A surface that sets carboxylates beside aliphatic side chains poses a double problem: a binder has to cover the nonpolar groups without leaving the charged ones stripped of water and short of partners. The largely helical site considered here is such a surface. It belongs to a HigA-family addiction module antidote protein from Alphaproteobacteria, and the binder is a 114-residue nanobody. All structures and binding effects described are computed, and none has been measured.

Target sequence: MQPGEILREDIISELELRKSHIARMLGIARHTLYDILDETQLVTVAMALRFGKLFGNGPVLWLNLQRSCDLDQPRGTGRRDEAIPTLHAA

Starting nanobody: QVQLVETGGGLVQPGGSLRLSCTASGFTSSHKLMTWYRQAPGKQRELVAVIPISNGNANYTDSVRGRFTISRDNTKNMVYLQMNSLKPEDTAVYYCNVPGNKSWGQGTQVTVSS

In silico complex, binder last:
């Protein structure tokens, strides 16, 4: 997921702070931060608000990165969406 | 590693505009995004804008949304940052990069001052 990659590789890696300290500043459990950085947990609205405040970006950047990542994921690899027809204008 | 060269910085008055350019070499199909960052004196480097290679749907930090536009020339591995309505708080060295690349360019200085 793109949000966790940017956070891990470019933002948090440039801070000289322990990840446990960053989790405390965000007001979240350490494992929650690690799961986001490992891209095994999504960035929710609540989390985007926390990142946006801490890093000064605002929440919209983080939500848009997560949305773009979600749309690029092979969500069921087309299985569920292939069953849904597209309605055409009359 | 990707090599980045940033150009286009300068001194401009508040309300002015600049267009930054970034040339990337070593860019491959495994690279999914291009980014702009900036670093003001005494501050941490901050993300400014992101453009995905696949769809071009740009994203911006709140402080520049509506004023800056990131764009890309697919044929030349170049990325641009059009900066309009510049403010003194936009003063920084601007860097382009791709996520995880440790070989930062020299950056280009943007100074917004009356």
């Amino acid at each position: 997921m793109q949000p966790g990659e940017i956070l891990r590789e470019d933002i948090i890696s440039e801070l000289e702070l322990r990840k446990s300290h960053i989790a405390r500043m965000l007001g979240i459990a350490r494992h929650t931060l690690y799961d986001i950085l490992d891209e095994t947990q999504l960035v929710t609205v609540a989390m985007a608000l926390r990142f946006g405040k801490l890093f000064g970006n605002g929440p919209v950047l983080w939500l848009n990165l997560q949305r773009s990542c979600d749309l690029d994921q092979p969500r069921g690899t087309g299985r569920r969406d292939e069953a849904i027809p597209t309605l055409h204008a009359a | 590693q990707v090599q980045l060269v940033e150009t286009g910085g300068g001194l401009v008055q508040p309300g002015g505009s600049l267009r930054l350019s970034c040339t990337a070499s070593g860019f491959t199909s495994s690279h999914k995004l291009m980014t702009w960052y900036r670093q003001a004196p005494g501050k941490q480097r901050e993300l400014v804008a992101v453009i995905p290679i696949s769809n071009g749907n740009a994203n911006y930090t709140d402080s520049v949304r509506g004023r800056f536009t990131i764009s890309r020339d697919n044929t030349k591995n170049m990325v641009y940052l059009q900066m309009n309505s510049l403010k003194p708080e936009d003063t920084a060295v601007y860097y382009c990069n791709v996520p995880g690349n440790k070989s930062w360019g020299q950056g280009t200085q943007v100074t917004v001052s009356s």

Numbering runs sequentially along each chain, without an antibody scheme. In the starting model, the binder's CDR3 and its Leu33 and Tyr37 meet the target helix bearing Glu5, Ile6, Glu9 and Asp10. CDR2 and neighbouring framework residues meet the target's stretch from Asn57 to Ser68. Each mutant is compared with the working design, the best sequence so far.

The first mutant, p.Pro99Phe, gives a large predicted loss. Pro99 in CDR3 rests against the target's Glu5 and Ile6, whereas the phenylalanine version has no reliable bound model. Proline is compact and restrains the backbone, so the swap may both crowd the helix and loosen the loop.

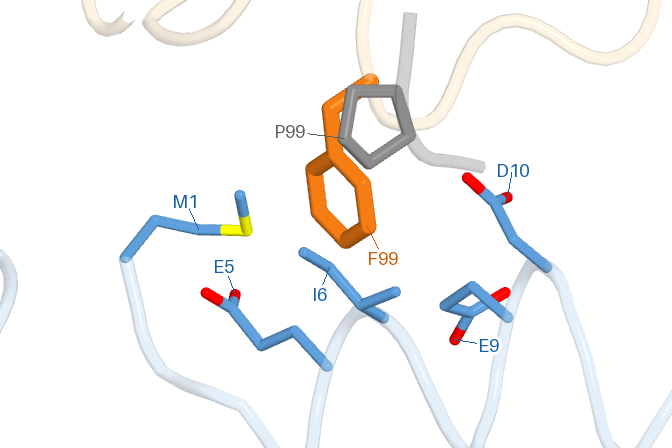
The p.Pro99Phe swap near target Glu5, Ile6 and Asp10, with the old side chain in gray, the new one in orange and target residues in blue. These views use one predicted model apiece and draw its polar contacts as dashes; the text goes by what most predictions agree on, which may be fewer bonds.

With p.Leu33Ala/p.Pro99Tyr, predicted binding is reduced. Leu33 in CDR1 and Pro99 both lie against the target's Ile6, and the mutant cannot be placed with confidence. Shrinking the leucine might make room for an aromatic ring, but it does not rescue the design, and neither swap can be blamed separately.

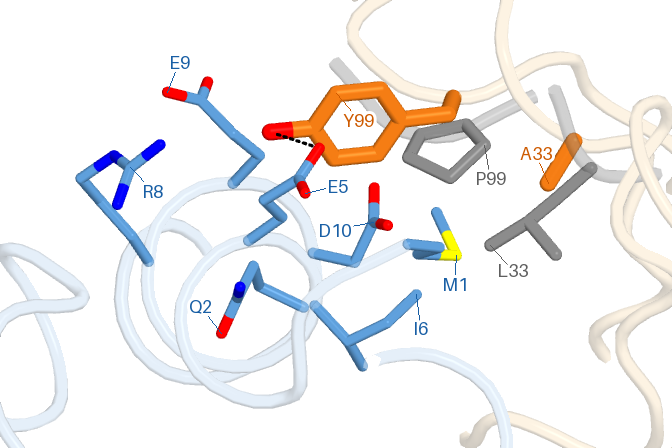
The p.Leu33Ala/p.Pro99Tyr swaps with target Met1, Glu5, Ile6 and nearby residues.

The CDR3 swap p.Gly100Leu is predicted to be severely damaging. Gly100 hydrogen-bonds through its backbone to the target's Asp10, and with leucine no dependable complex emerges. A bulky side chain plausibly prevents the close approach that this bond requires.

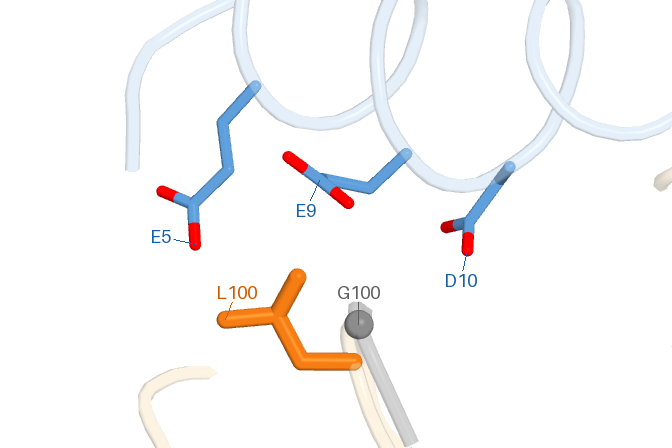
The p.Gly100Leu swap beside target Glu5, Glu9 and Asp10.

For p.Pro99Ala/p.Lys102His, predicted binding is essentially unchanged. Ala99 touches the target's Met1 in place of Glu5 and Ile6. Further along CDR3, Lys102 has a salt bridge to the target's Glu9 and a hydrogen bond to its backbone, while His102 lies against that glutamate and hydrogen-bonds to it. The new contacts seem to compensate for the old, and the working design is retained.

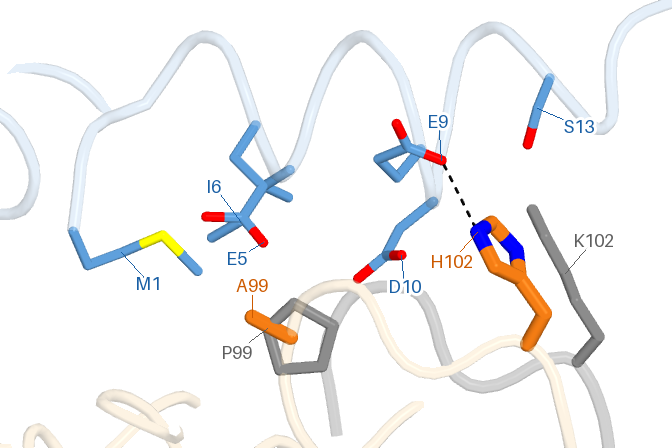
The p.Pro99Ala/p.Lys102His swaps with target Met1, Glu5, Ile6 and Glu9.

In CDR2, p.Pro52Met/p.Ala58Asp brings a predicted gain. Pro52 only grazes the target's Ser68, but the longer, flexible methionine settles against both Ser68 and Cys69. Binder position 58 has no persistent target contact as either alanine or aspartate. The added packing makes Met52 the likelier cause, although the swaps are not tested apart. Both enter the working design.

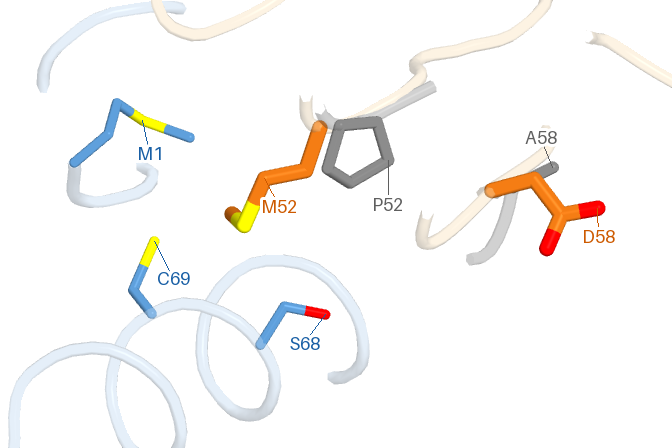
The p.Pro52Met/p.Ala58Asp swaps with target Met1, Ser68 and Cys69.

Predicted binding is sharply reduced by p.Lys102Asp. In the working design, Lys102 hydrogen-bonds to the backbone of the target's Glu9, and the aspartate mutant has no trustworthy bound arrangement. Histidine, accepted in the earlier pair, can also donate a hydrogen bond. Aspartate's carboxylate cannot, and it is probably repelled by the acidic helix.

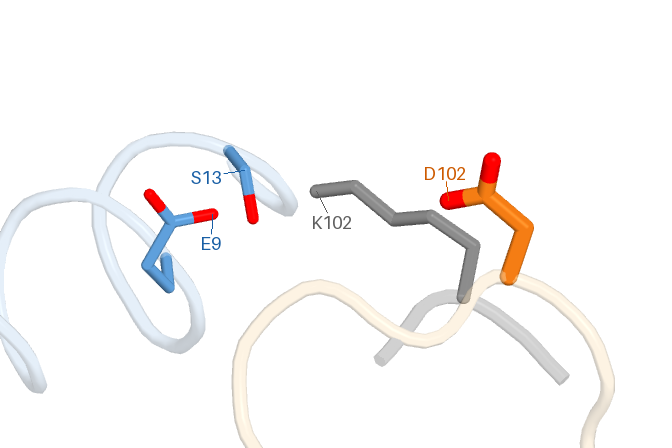
The p.Lys102Asp swap near target Glu9 and Ser13.

The CDR1 swap p.Leu33Val is predicted to be tolerated. Leu33 now contacts the target's Met1 and Ile6, and the shorter valine reaches only Met1. Losing the isoleucine contact apparently costs little while a nonpolar side chain remains. With nothing gained, leucine stays.

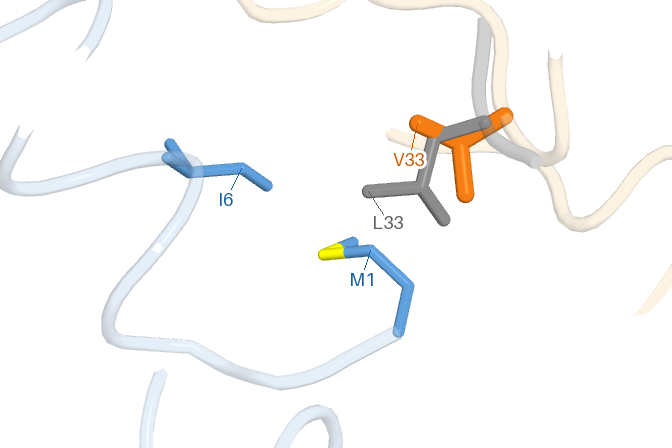
The p.Leu33Val swap with target Met1 and Ile6.

A large predicted loss follows p.Pro99Ser/p.Gly100Glu. The working design has Pro99 against the target's Glu5 and the Gly100 backbone bonded to Asp10, but the mutant's position on the target is uncertain. Serine removes the ring's restraint, and glutamate adds bulk and negative charge beside an acidic surface. Either could be responsible.

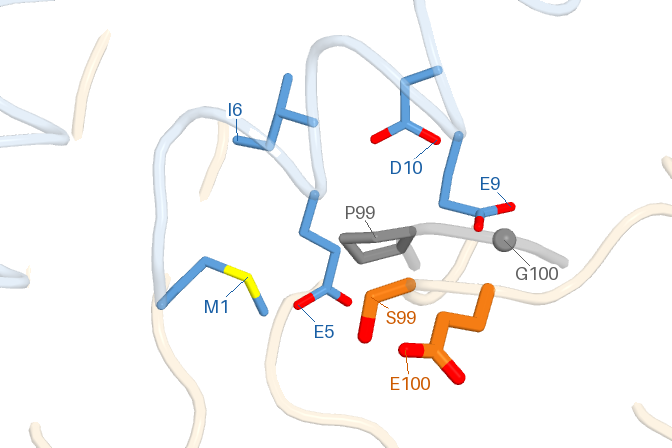
The p.Pro99Ser/p.Gly100Glu swaps facing target Glu5, Ile6, Glu9 and Asp10.

The mutant p.Gly100Ala leaves predicted binding about where it was. Alanine preserves the backbone hydrogen bond to the target's Asp10 and adds a contact with Glu9. There seems to be room for a methyl group, though no clear reward for it, and glycine is kept.

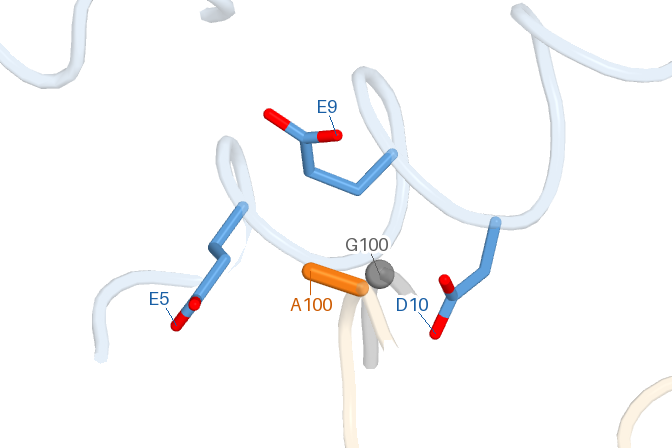
The p.Gly100Ala swap alongside target Glu5, Glu9 and Asp10.

The swap p.Pro99Asn is predicted to be strongly damaging. Where proline leans on the target's Glu5, asparagine hydrogen-bonds to it and touches Met1. Elsewhere, however, the binder's Gly100 loses its backbone bond to Asp10, and its Val50 loses contact with the target's Leu65. This suggests that proline helps position the neighbouring backbone, and that a new hydrogen bond is poor compensation for disturbing it.

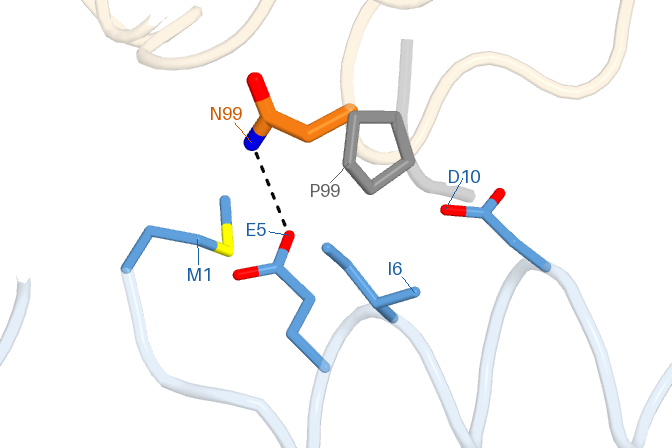
The p.Pro99Asn swap with target Met1, Glu5, Ile6 and Asp10.

With p.Gly100Thr there is a predicted loss. Threonine lies against the target's Glu5 and Glu9, but the backbone hydrogen bond to Asp10 is gone. The single swaps here suggest a size limit: alanine keeps the bond, branched threonine forfeits it, and the larger leucine fares worse still.

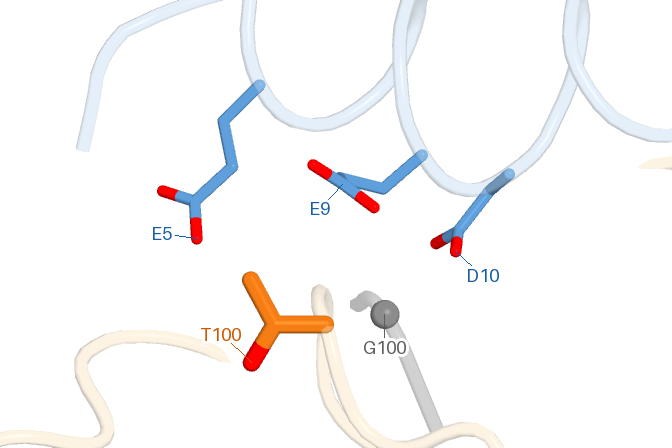
The p.Gly100Thr swap next to target Glu5, Glu9 and Asp10.

In CDR2, p.Ser54Asn makes no appreciable difference to predicted binding. Serine only brushes the target's Asp72, whereas asparagine hydrogen-bonds to it. The binder's Leu33 and Met52 also pick up the target's Gln2, but Met52 leaves Ser68. These changes may roughly cancel, and the swap is not adopted.

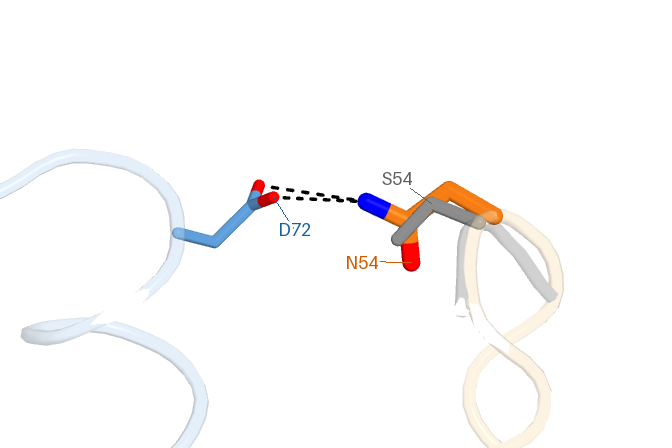
The p.Ser54Asn swap and target Asp72.

For p.Asn59Tyr, the predicted loss is large. Asn59 in CDR2 sits against the target's Leu61 and Asn64, hydrogen-bonding to the backbone of the former and also to the latter. Tyrosine yields no convincing bound model, probably because its ring is too big for a position so close to the helix.

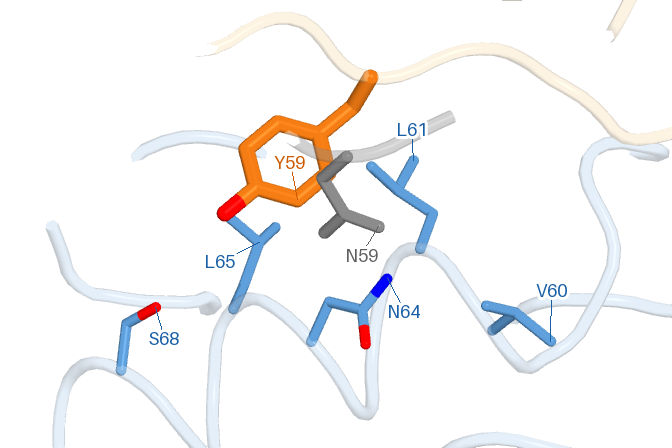
The p.Asn59Tyr swap among target Val60, Leu61, Asn64 and Leu65.

The swap p.Asn57Gly, in the binder's CDR2, is predicted to be advantageous. The asparagine hydrogen-bonds to the target's Ser68, which glycine scarcely reaches. Instead, the binder's Asn55 gains a hydrogen bond to the Ser68 backbone, while its Val50 loses contact with the target's Leu65. That exchange does not by itself explain the improvement, but glycine may let the loop settle more comfortably. Gly57 is carried forward.

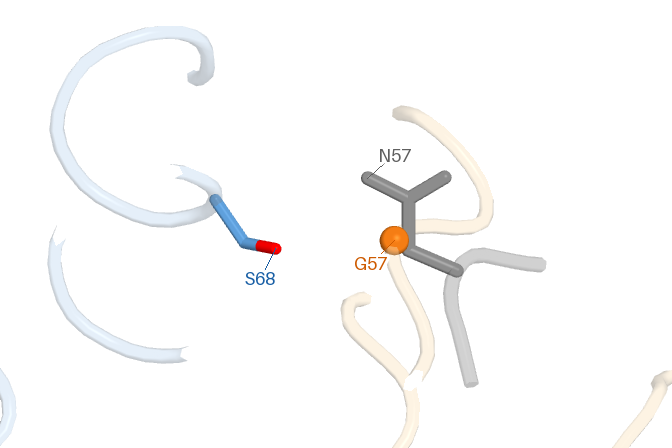
The p.Asn57Gly swap in the binder, with target Ser68.

Predicted binding is greatly reduced in p.Ser54Leu/p.Pro99Ala. Ser54 now hydrogen-bonds to the target's Asp72, which leucine cannot do and hardly touches, and the binder's Met52 also loses contact with Asp72. Ala99 only skims the target's Glu5 and Asp10, where proline sits against Glu5 and Ile6. Since Ala99 was tolerated alongside His102, suspicion falls on Leu54, but the backgrounds differ and both swaps may contribute.

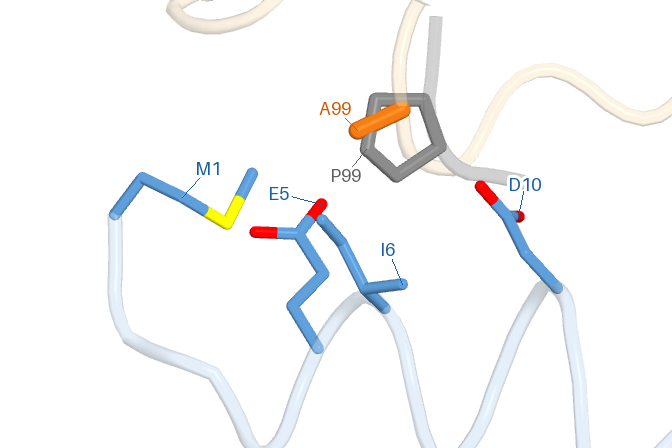
The p.Pro99Ala swap of this mutant, with target Met1, Glu5, Ile6 and Asp10.

With p.Asn59Ser, predicted binding is improved. In the current working design, the binder's Asn59 contacts the target's Asn64 without its earlier hydrogen bonds. Serine lies against both Leu61 and Asn64. A smaller side chain may allow a closer fit to the helix, which would agree with the tyrosine result. Ser59 joins the working design.

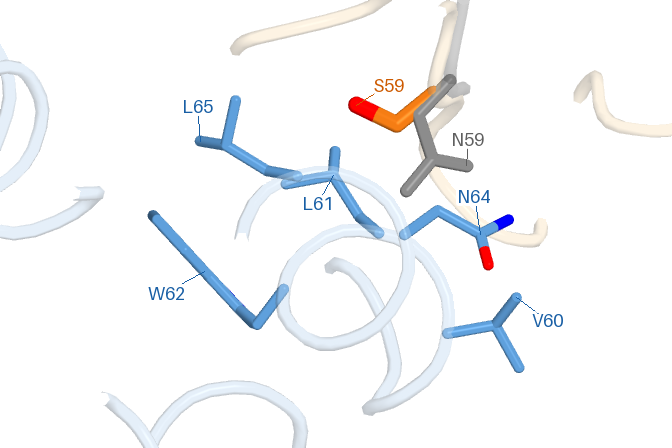
The p.Asn59Ser swap near target Val60, Leu61, Trp62 and Asn64.

The best design overall is p.Pro52Met/p.Asn57Gly/p.Ala58Asp/p.Asn59Ser, with every retained swap in CDR2. Its interface is confidently modelled, and it shows a large predicted gain over the starting nanobody.

Final nanobody: QVQLVETGGGLVQPGGSLRLSCTASGFTSSHKLMTWYRQAPGKQRELVAVIMISNGGDSYTDSVRGRFTISRDNTKNMVYLQMNSLKPEDTAVYYCNVPGNKSWGQGTQVTVSS

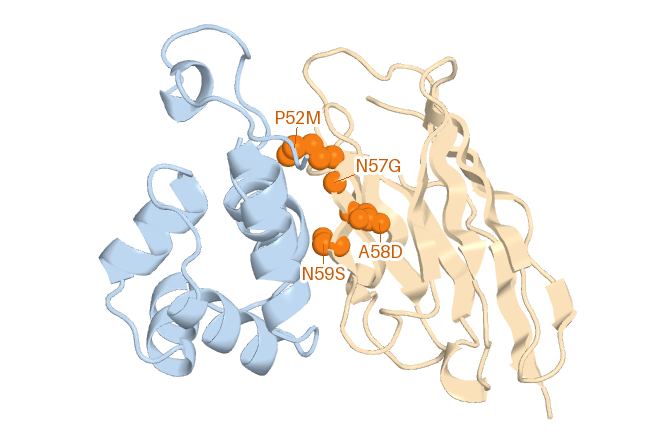
The whole final complex, with the target in pale blue, the binder in pale orange and side chains that differ from the start as orange spheres.

Against the target's acidic helix, the predictions favor a compact CDR3. Pro99 covers Glu5 and Ile6, while glycine or alanine at binder position 100 preserves the backbone bond to Asp10. Lysine, or possibly histidine, suits position 102, although Lys102 has no steady contact in the final model. Leucine or valine at position 33 provides nonpolar cover for the target's Met1.

In CDR2, they favor methionine at position 52, introduced together with Asp58 and reaching the target's Met1, Ser68, Cys69 and Asp72. They also favor a small hydrogen-bond donor at 54 for Asp72, glycine at 57 with Asn55 bonded to the Ser68 backbone, and serine at 59 against Leu61 and Asn64. Framework contacts persist but are not tested by mutation: the binder's Tyr37 bonds to Asp10, Leu47 covers Leu61, Arg65 meets Val60, and Thr61 and Asp62 hold the backbone of the target's Asn57.

The predictions argue against aromatic rings at binder positions 59 and 99, asparagine at 99, anything larger than alanine at 100, negative charge at 102 and, less certainly, leucine at 54. An added contact is unlikely to help if it costs the backbone hydrogen bond to the target's Asp10.